A binder for this site on an HTH crp-type domain-containing protein from Betaproteobacteria faces a mixed chemical problem. The largely helical surface presents methionine, leucine and alanine side chains, which offer shape but little opportunity for hydrogen bonding, alongside charged groups that are costly to bury without a partner.

Target sequence: MTDKLRTALVAMEEMALLPAPQRVARRLALMAEGYGQWTDAGRSRRVIALSQEELSLMLALSRQTINQILKDLQARGLLQVHRGEIEVCDLPALRAAGG

Starting minibinder, 78 residues: GDLRDLRRRYKRFNALAKKGGLEVARDLRRAGDDPEALAAVRRKALRYAERLIRIQNRIDVLTARVRAARARGEDPDN

Predicted structure:
């Protein structure tokens, strides 16, 4: 199944069934699953090149709602918000937050 | 312009995803364990997904154009 097919099927489920915080967490976890950056120290660093405007459009949520959800996930240690990108710090925990 | 088009395409994508998701969820509940009904639900889900992929392909093109215009200091709606 292609990445686009999986994304489409997930989008249908999210839009029909999930509240906003779970939709954000699930979408970011899905995007991060295909991305791995390894350092020589053996740690995985998963970075998603995505602006908050793009995430807002993608999930049909206001910029304010996106920002609030991302701040909560960051405070919980699941991700870090950087300029124009989101770094996933704990993918298993982020996946669990998306249900 | 391209940014206005991008916003329209995302709106279409999200509306279609919601419609398709609600219909599939409803049909899945009604299908129970009936294999023919489950196969029909799967076909419907794939038909919706195909439509969503076509919109996503256009979104990807428009996203690249908007990012490029902004990198040049230009208005992406011109």

All structures and effects on binding described here come from prediction, not from laboratory measurement. Each mutant is made from, and compared with, the best design so far, and its changes carry forward only where stated.

## Mutant 1: L22→E

Binder L22, in the first helix, rests against target A16. Replacing it with glutamate is predicted to be neutral. E22 keeps the contact, suggesting that its methylene groups can stand in for leucine.

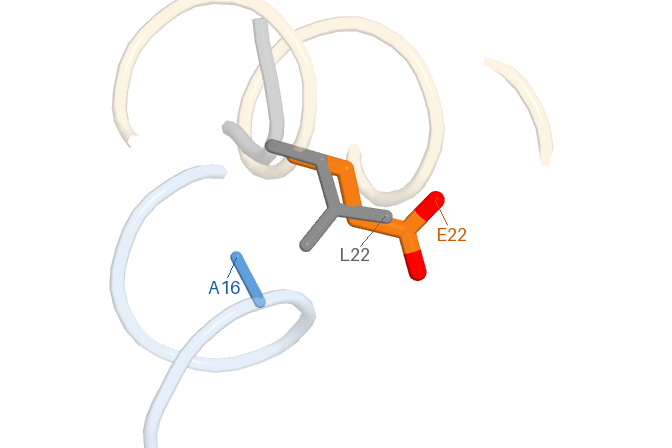
L22→E beside target A16, with the old side chain gray, the new one orange and target residues blue. Each close-up shows one of several predicted models, with close polar atoms joined by dashes; the description keeps to bonds found in a majority of the models.

## Mutant 2: K18→L + A49→Y

Binder K18 lies against target M15, and A49, in the binder's second helix, against target L9. Together the changes are predicted to be strongly deleterious. No reliable binding arrangement emerges. Tyrosine may be too large for the alanine's space, but neither change is tested alone.

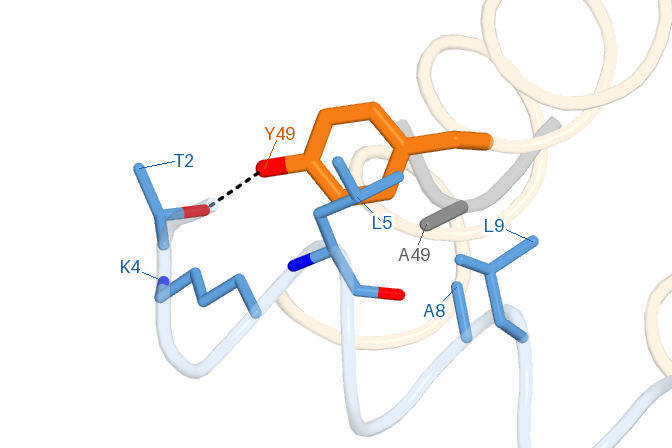
A49→Y with target K4, L5, A8 and L9.

## Mutant 3: V24→L

Binder V24 only grazes target M12. With leucine, the modelled interface is about as good as before. L24 meets M12 more fully while binder A49 loses target L9, so gain and loss may cancel.

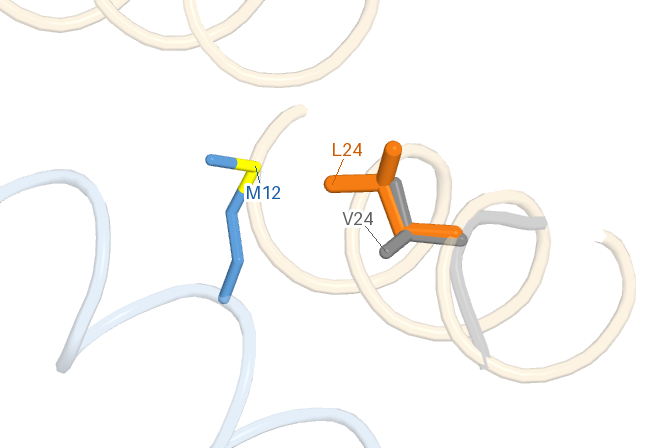
V24→L beside target M12.

## Mutant 4: R67→S

Binder R67 forms a salt bridge with target E54. Serine is expected neither to help nor to hurt. It finds no lasting partner, and the bridge from binder R70 to target E53 also disappears, while binder N14 gains a hydrogen bond to the target M58 backbone. These bridges may contribute little overall.

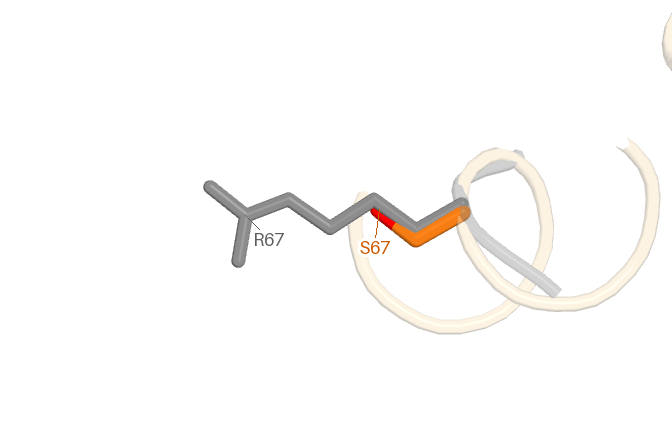
R67→S, with the old binder laid onto the new pose and no target residue close enough to draw.

## Mutant 5: N57→D + D60→P

Both binder residues engage target K4, N57 through a hydrogen bond and D60 through a salt bridge. The modelled interface improves, and both changes carry forward. D57 takes over the salt bridge, P60 has no stable target contact, and binder N14 gains a hydrogen bond to the target M58 backbone. Position 57 may place the charge better, or proline may adjust the helix.

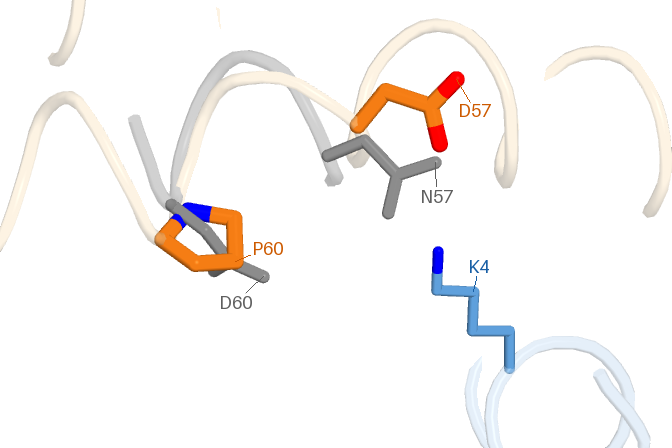
N57→D + D60→P around target K4.

## Mutant 6: A17→M

Binder A17 nestles among target A11, M12 and M15. Methionine is predicted to weaken binding greatly. It reaches the same residues, but binder F13 loses target A11, binder L22 loses target A16, and the newly gained backbone hydrogen bond breaks. The longer side chain probably props the helices apart.

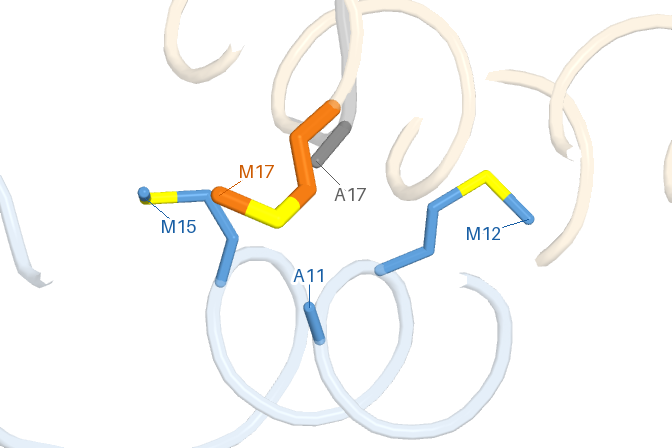
A17→M among target A11, M12 and M15.

## Mutant 7: Q56→E

Binder Q56 makes only glancing contact with target K4 and T7. Glutamate is expected to help, and it joins the best design so far. E56 has no persistent target partner, so direct contacts do not explain the gain. Longer-range attraction to target K4 is one possibility.

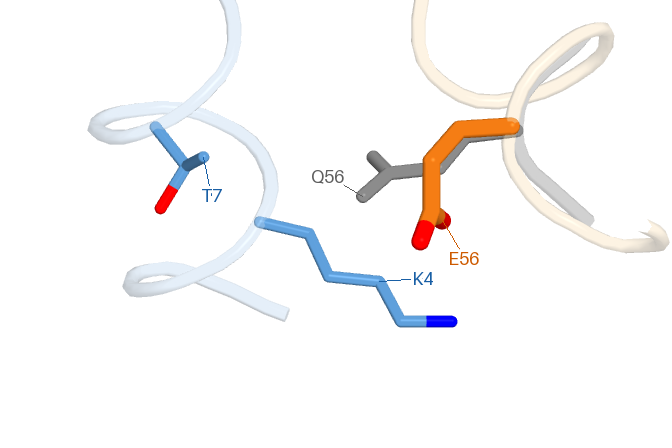
Q56→E near target K4 and T7.

## Mutant 8: P60→D

Binder P60, which has no regular contact with the target, reverts to aspartate. The modelled interface deteriorates sharply. D60 recovers its salt bridge with target K4, but binder L6 loses contact with target L57. Another acid near binder E56 and D57 may cause repulsion, or proline may support a better-fitting helix shape.

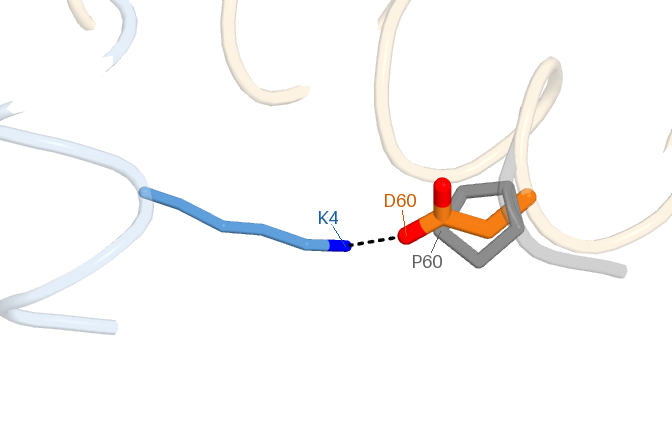
P60→D beside target K4.

## Mutant 9: Y10→F

The ring of binder Y10 lies against target L57 and M58. Removing its hydroxyl is predicted to be neutral. F10 keeps both contacts, which suggests that the ring does the work.

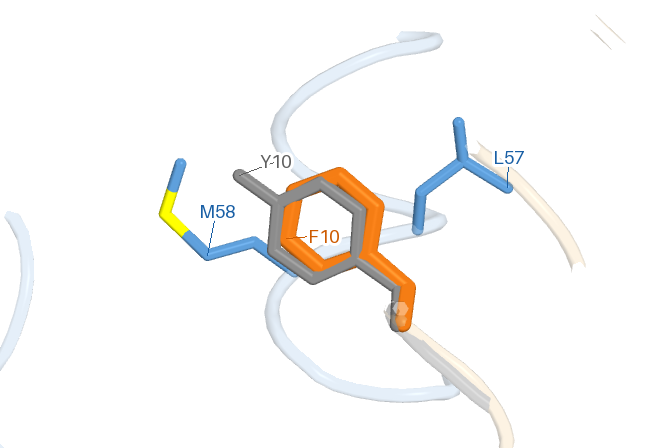
Y10→F with target L57 and M58.

## Mutant 10: Y10→K

Binder Y10, still against target L57 and M58, now becomes lysine. This is expected to hurt badly. The binder can no longer be placed with confidence, probably because a flexible, charged chain covers this nonpolar patch less well than either aromatic ring.

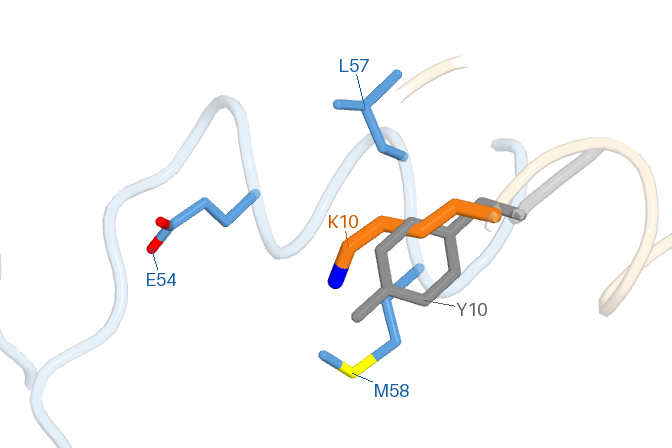
Y10→K with target E54, L57 and M58.

## Mutant 11: R7→I + L22→Y

Binder R7 forms a salt bridge with target E53 and touches target L57, while binder L22 meets target A16. The pair is predicted to weaken binding. I7 contacts target L57 and M58, and Y22 keeps A16, but the binder shifts. Despite new contacts elsewhere, binder L6, Y10 and N14 all lose their interactions with target L57. That rearrangement may be the cost, though it cannot be assigned to either change.

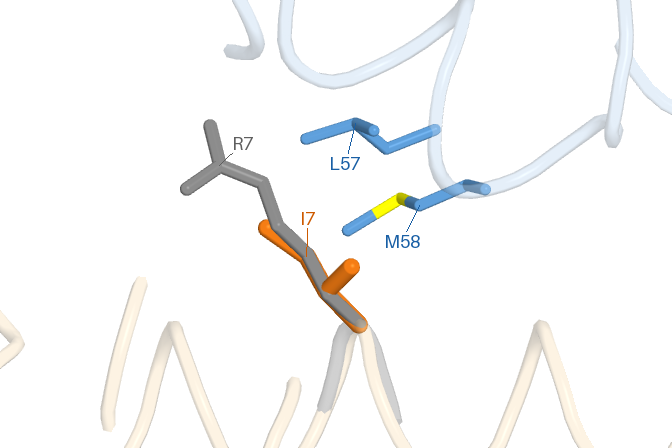
R7→I with target L57 and M58, the old binder laid onto the new pose.

## Mutant 12: F13→L + G21→S

Binder F13 covers target A11, and binder G21 skims target M12 and A16. With both changes, the modelled interface deteriorates severely. S21 contacts both neighbours and hydrogen-bonds to the M12 backbone, but L13 has no steady partner, and binder A17 and L22 lose target M15 and A16, respectively. The missing ring, crowding by serine, or both could be responsible.

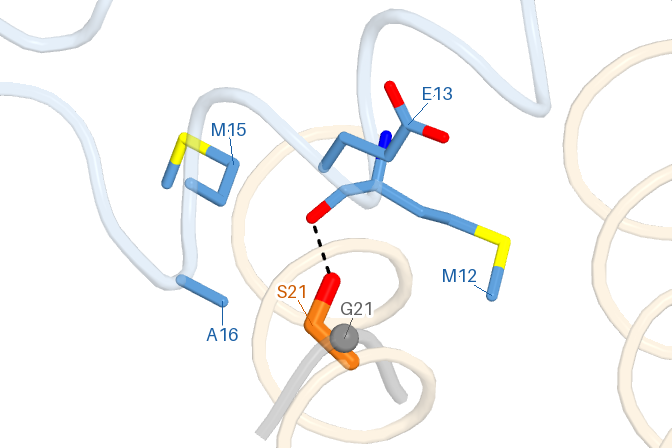
G21→S with target M12, E13, M15 and A16.

## Mutant 13: L52→F

Binder L52 sits against target A8 and M12. Phenylalanine is predicted to be highly deleterious. Both contacts survive and binder A49 gains target L5, while binder L22 loses target A16. These modest differences leave the size of the effect unexplained, although the rigid ring may fit poorly.

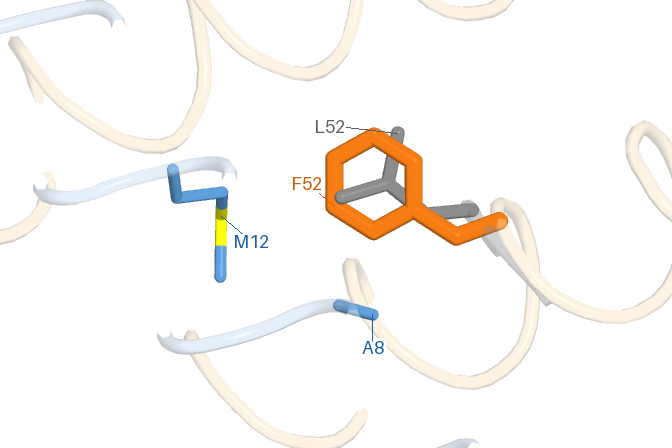
L52→F against target A8 and M12.

## Mutant 14: I53→E

Binder I53 touches target K4 and L5. Glutamate here is expected to hurt. The new side chain stays against K4 without forming a salt bridge and gives up L5, which binder A49 now contacts. A charge probably suits this partly nonpolar spot less well.

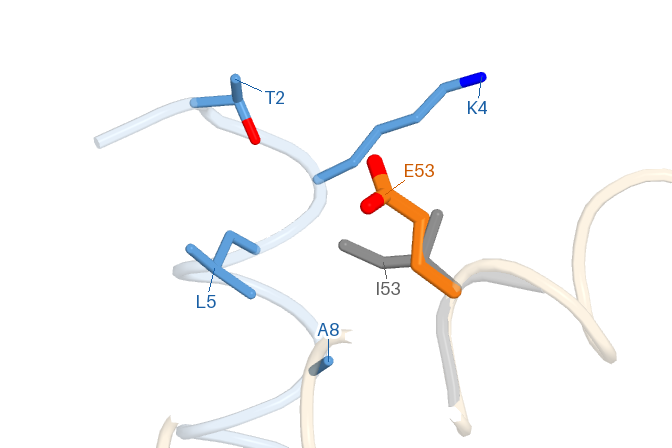
I53→E with target K4, L5 and A8.

## Mutant 15: N14→Y

Binder N14 hydrogen-bonds to the target backbone at L57 and M58 and touches target A60. Tyrosine is predicted to strengthen binding and is carried forward. Y14 retains a bond to the M58 backbone, lies against target M15 and L59, and hydrogen-bonds to target R27. This mix of nonpolar and polar contact apparently outweighs the losses, which include binder R7's salt bridge to target E53 and binder R67's hydrogen bond to the backbone of target A49.

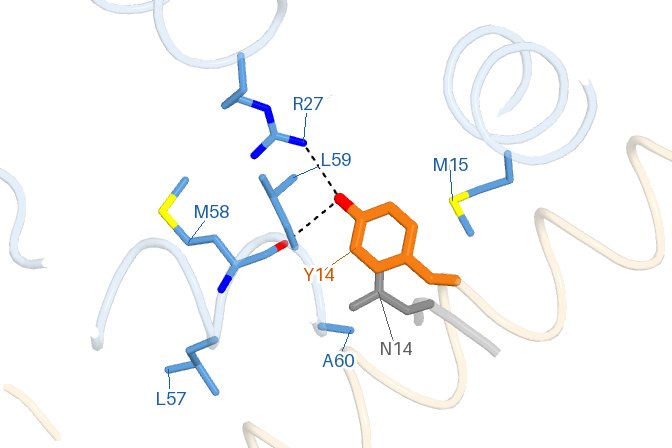
N14→Y among target M15, R27, L57, M58, L59 and A60.

## Mutant 16: F13→L + A17→N

Binder F13 and A17 share target A11, and A17 also meets target M12 and M15. Predicted binding weakens greatly, leaving no dependable pose. Asparagine may be too large and polar for the alanine's niche, but the loss of the ring could also contribute.

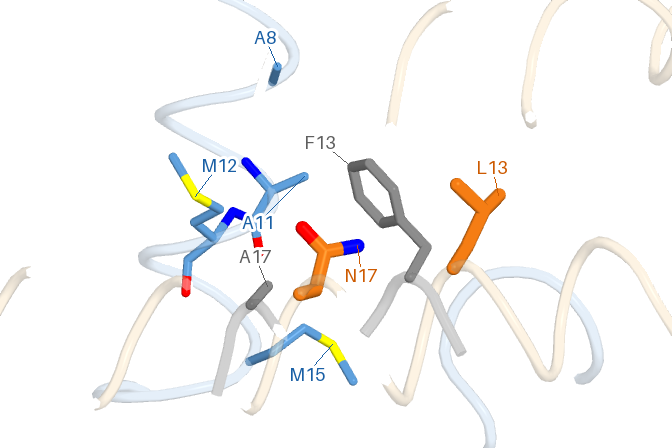
F13→L + A17→N with target A8, A11, M12 and M15.

## Mutant 17: K18→F

Binder K18 runs alongside target M15. Phenylalanine is predicted to be very deleterious. The binder's placement becomes uncertain, so contacts offer no explanation. Lysine may suit this position because its chain can touch methionine while its charge stays in water.

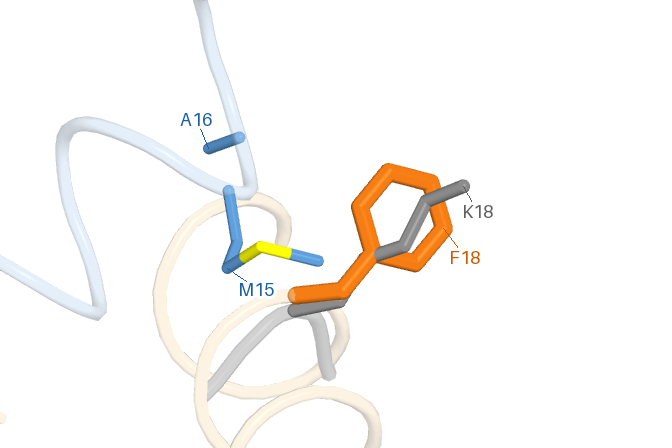
K18→F with target M15 and A16, the mutant laid onto the earlier design's pose.

## The resulting design

The best design overall is mutant 15, carrying N14→Y + Q56→E + N57→D + D60→P. Its modelled interface is confidently placed and improves greatly on that of the starting binder.

Final sequence: GDLRDLRRRYKRFYALAKKGGLEVARDLRRAGDDPEALAAVRRKALRYAERLIRIEDRIPVLTARVRAARARGEDPDN

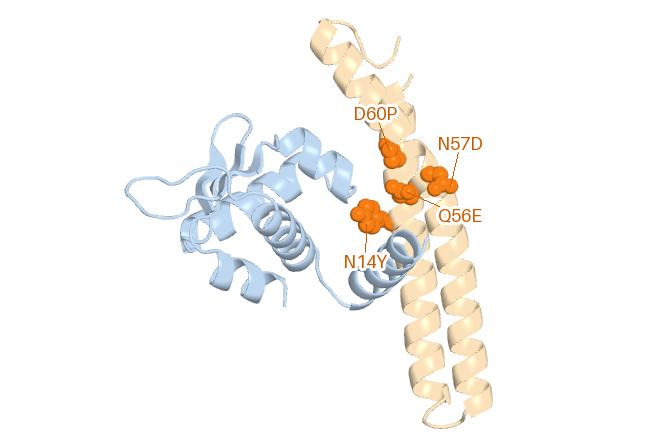
The final complex, with the target pale blue, the binder pale orange and side chains that differ from the start as orange spheres.

## What the target wants from a binder

The predictions favor close nonpolar cover of target A8, A11, M12, M15, L57 and M58. On the binder's first helix, that means an aromatic ring at 10, a tyrosine at 14 that combines packing with hydrogen bonds, a small alanine at 17 and lysine at 18. On its second helix, they favor aliphatic side chains at 52 and 53, and acids at 56 and 57 near target K4, together with proline at 60. Binder F13, G21 and A49 also look worth keeping, though they are tested only in paired changes. Binder positions 22, 24 and 67 tolerate the single changes tried.

The predictions disfavor extra bulk at binder positions 17 and 52, phenylalanine at 18, lysine at 10, glutamate at 53, and aspartate at 60 beside the other acids. An added salt bridge or hydrogen bond is not by itself expected to help, since its value appears to depend on how well the surrounding surfaces still fit.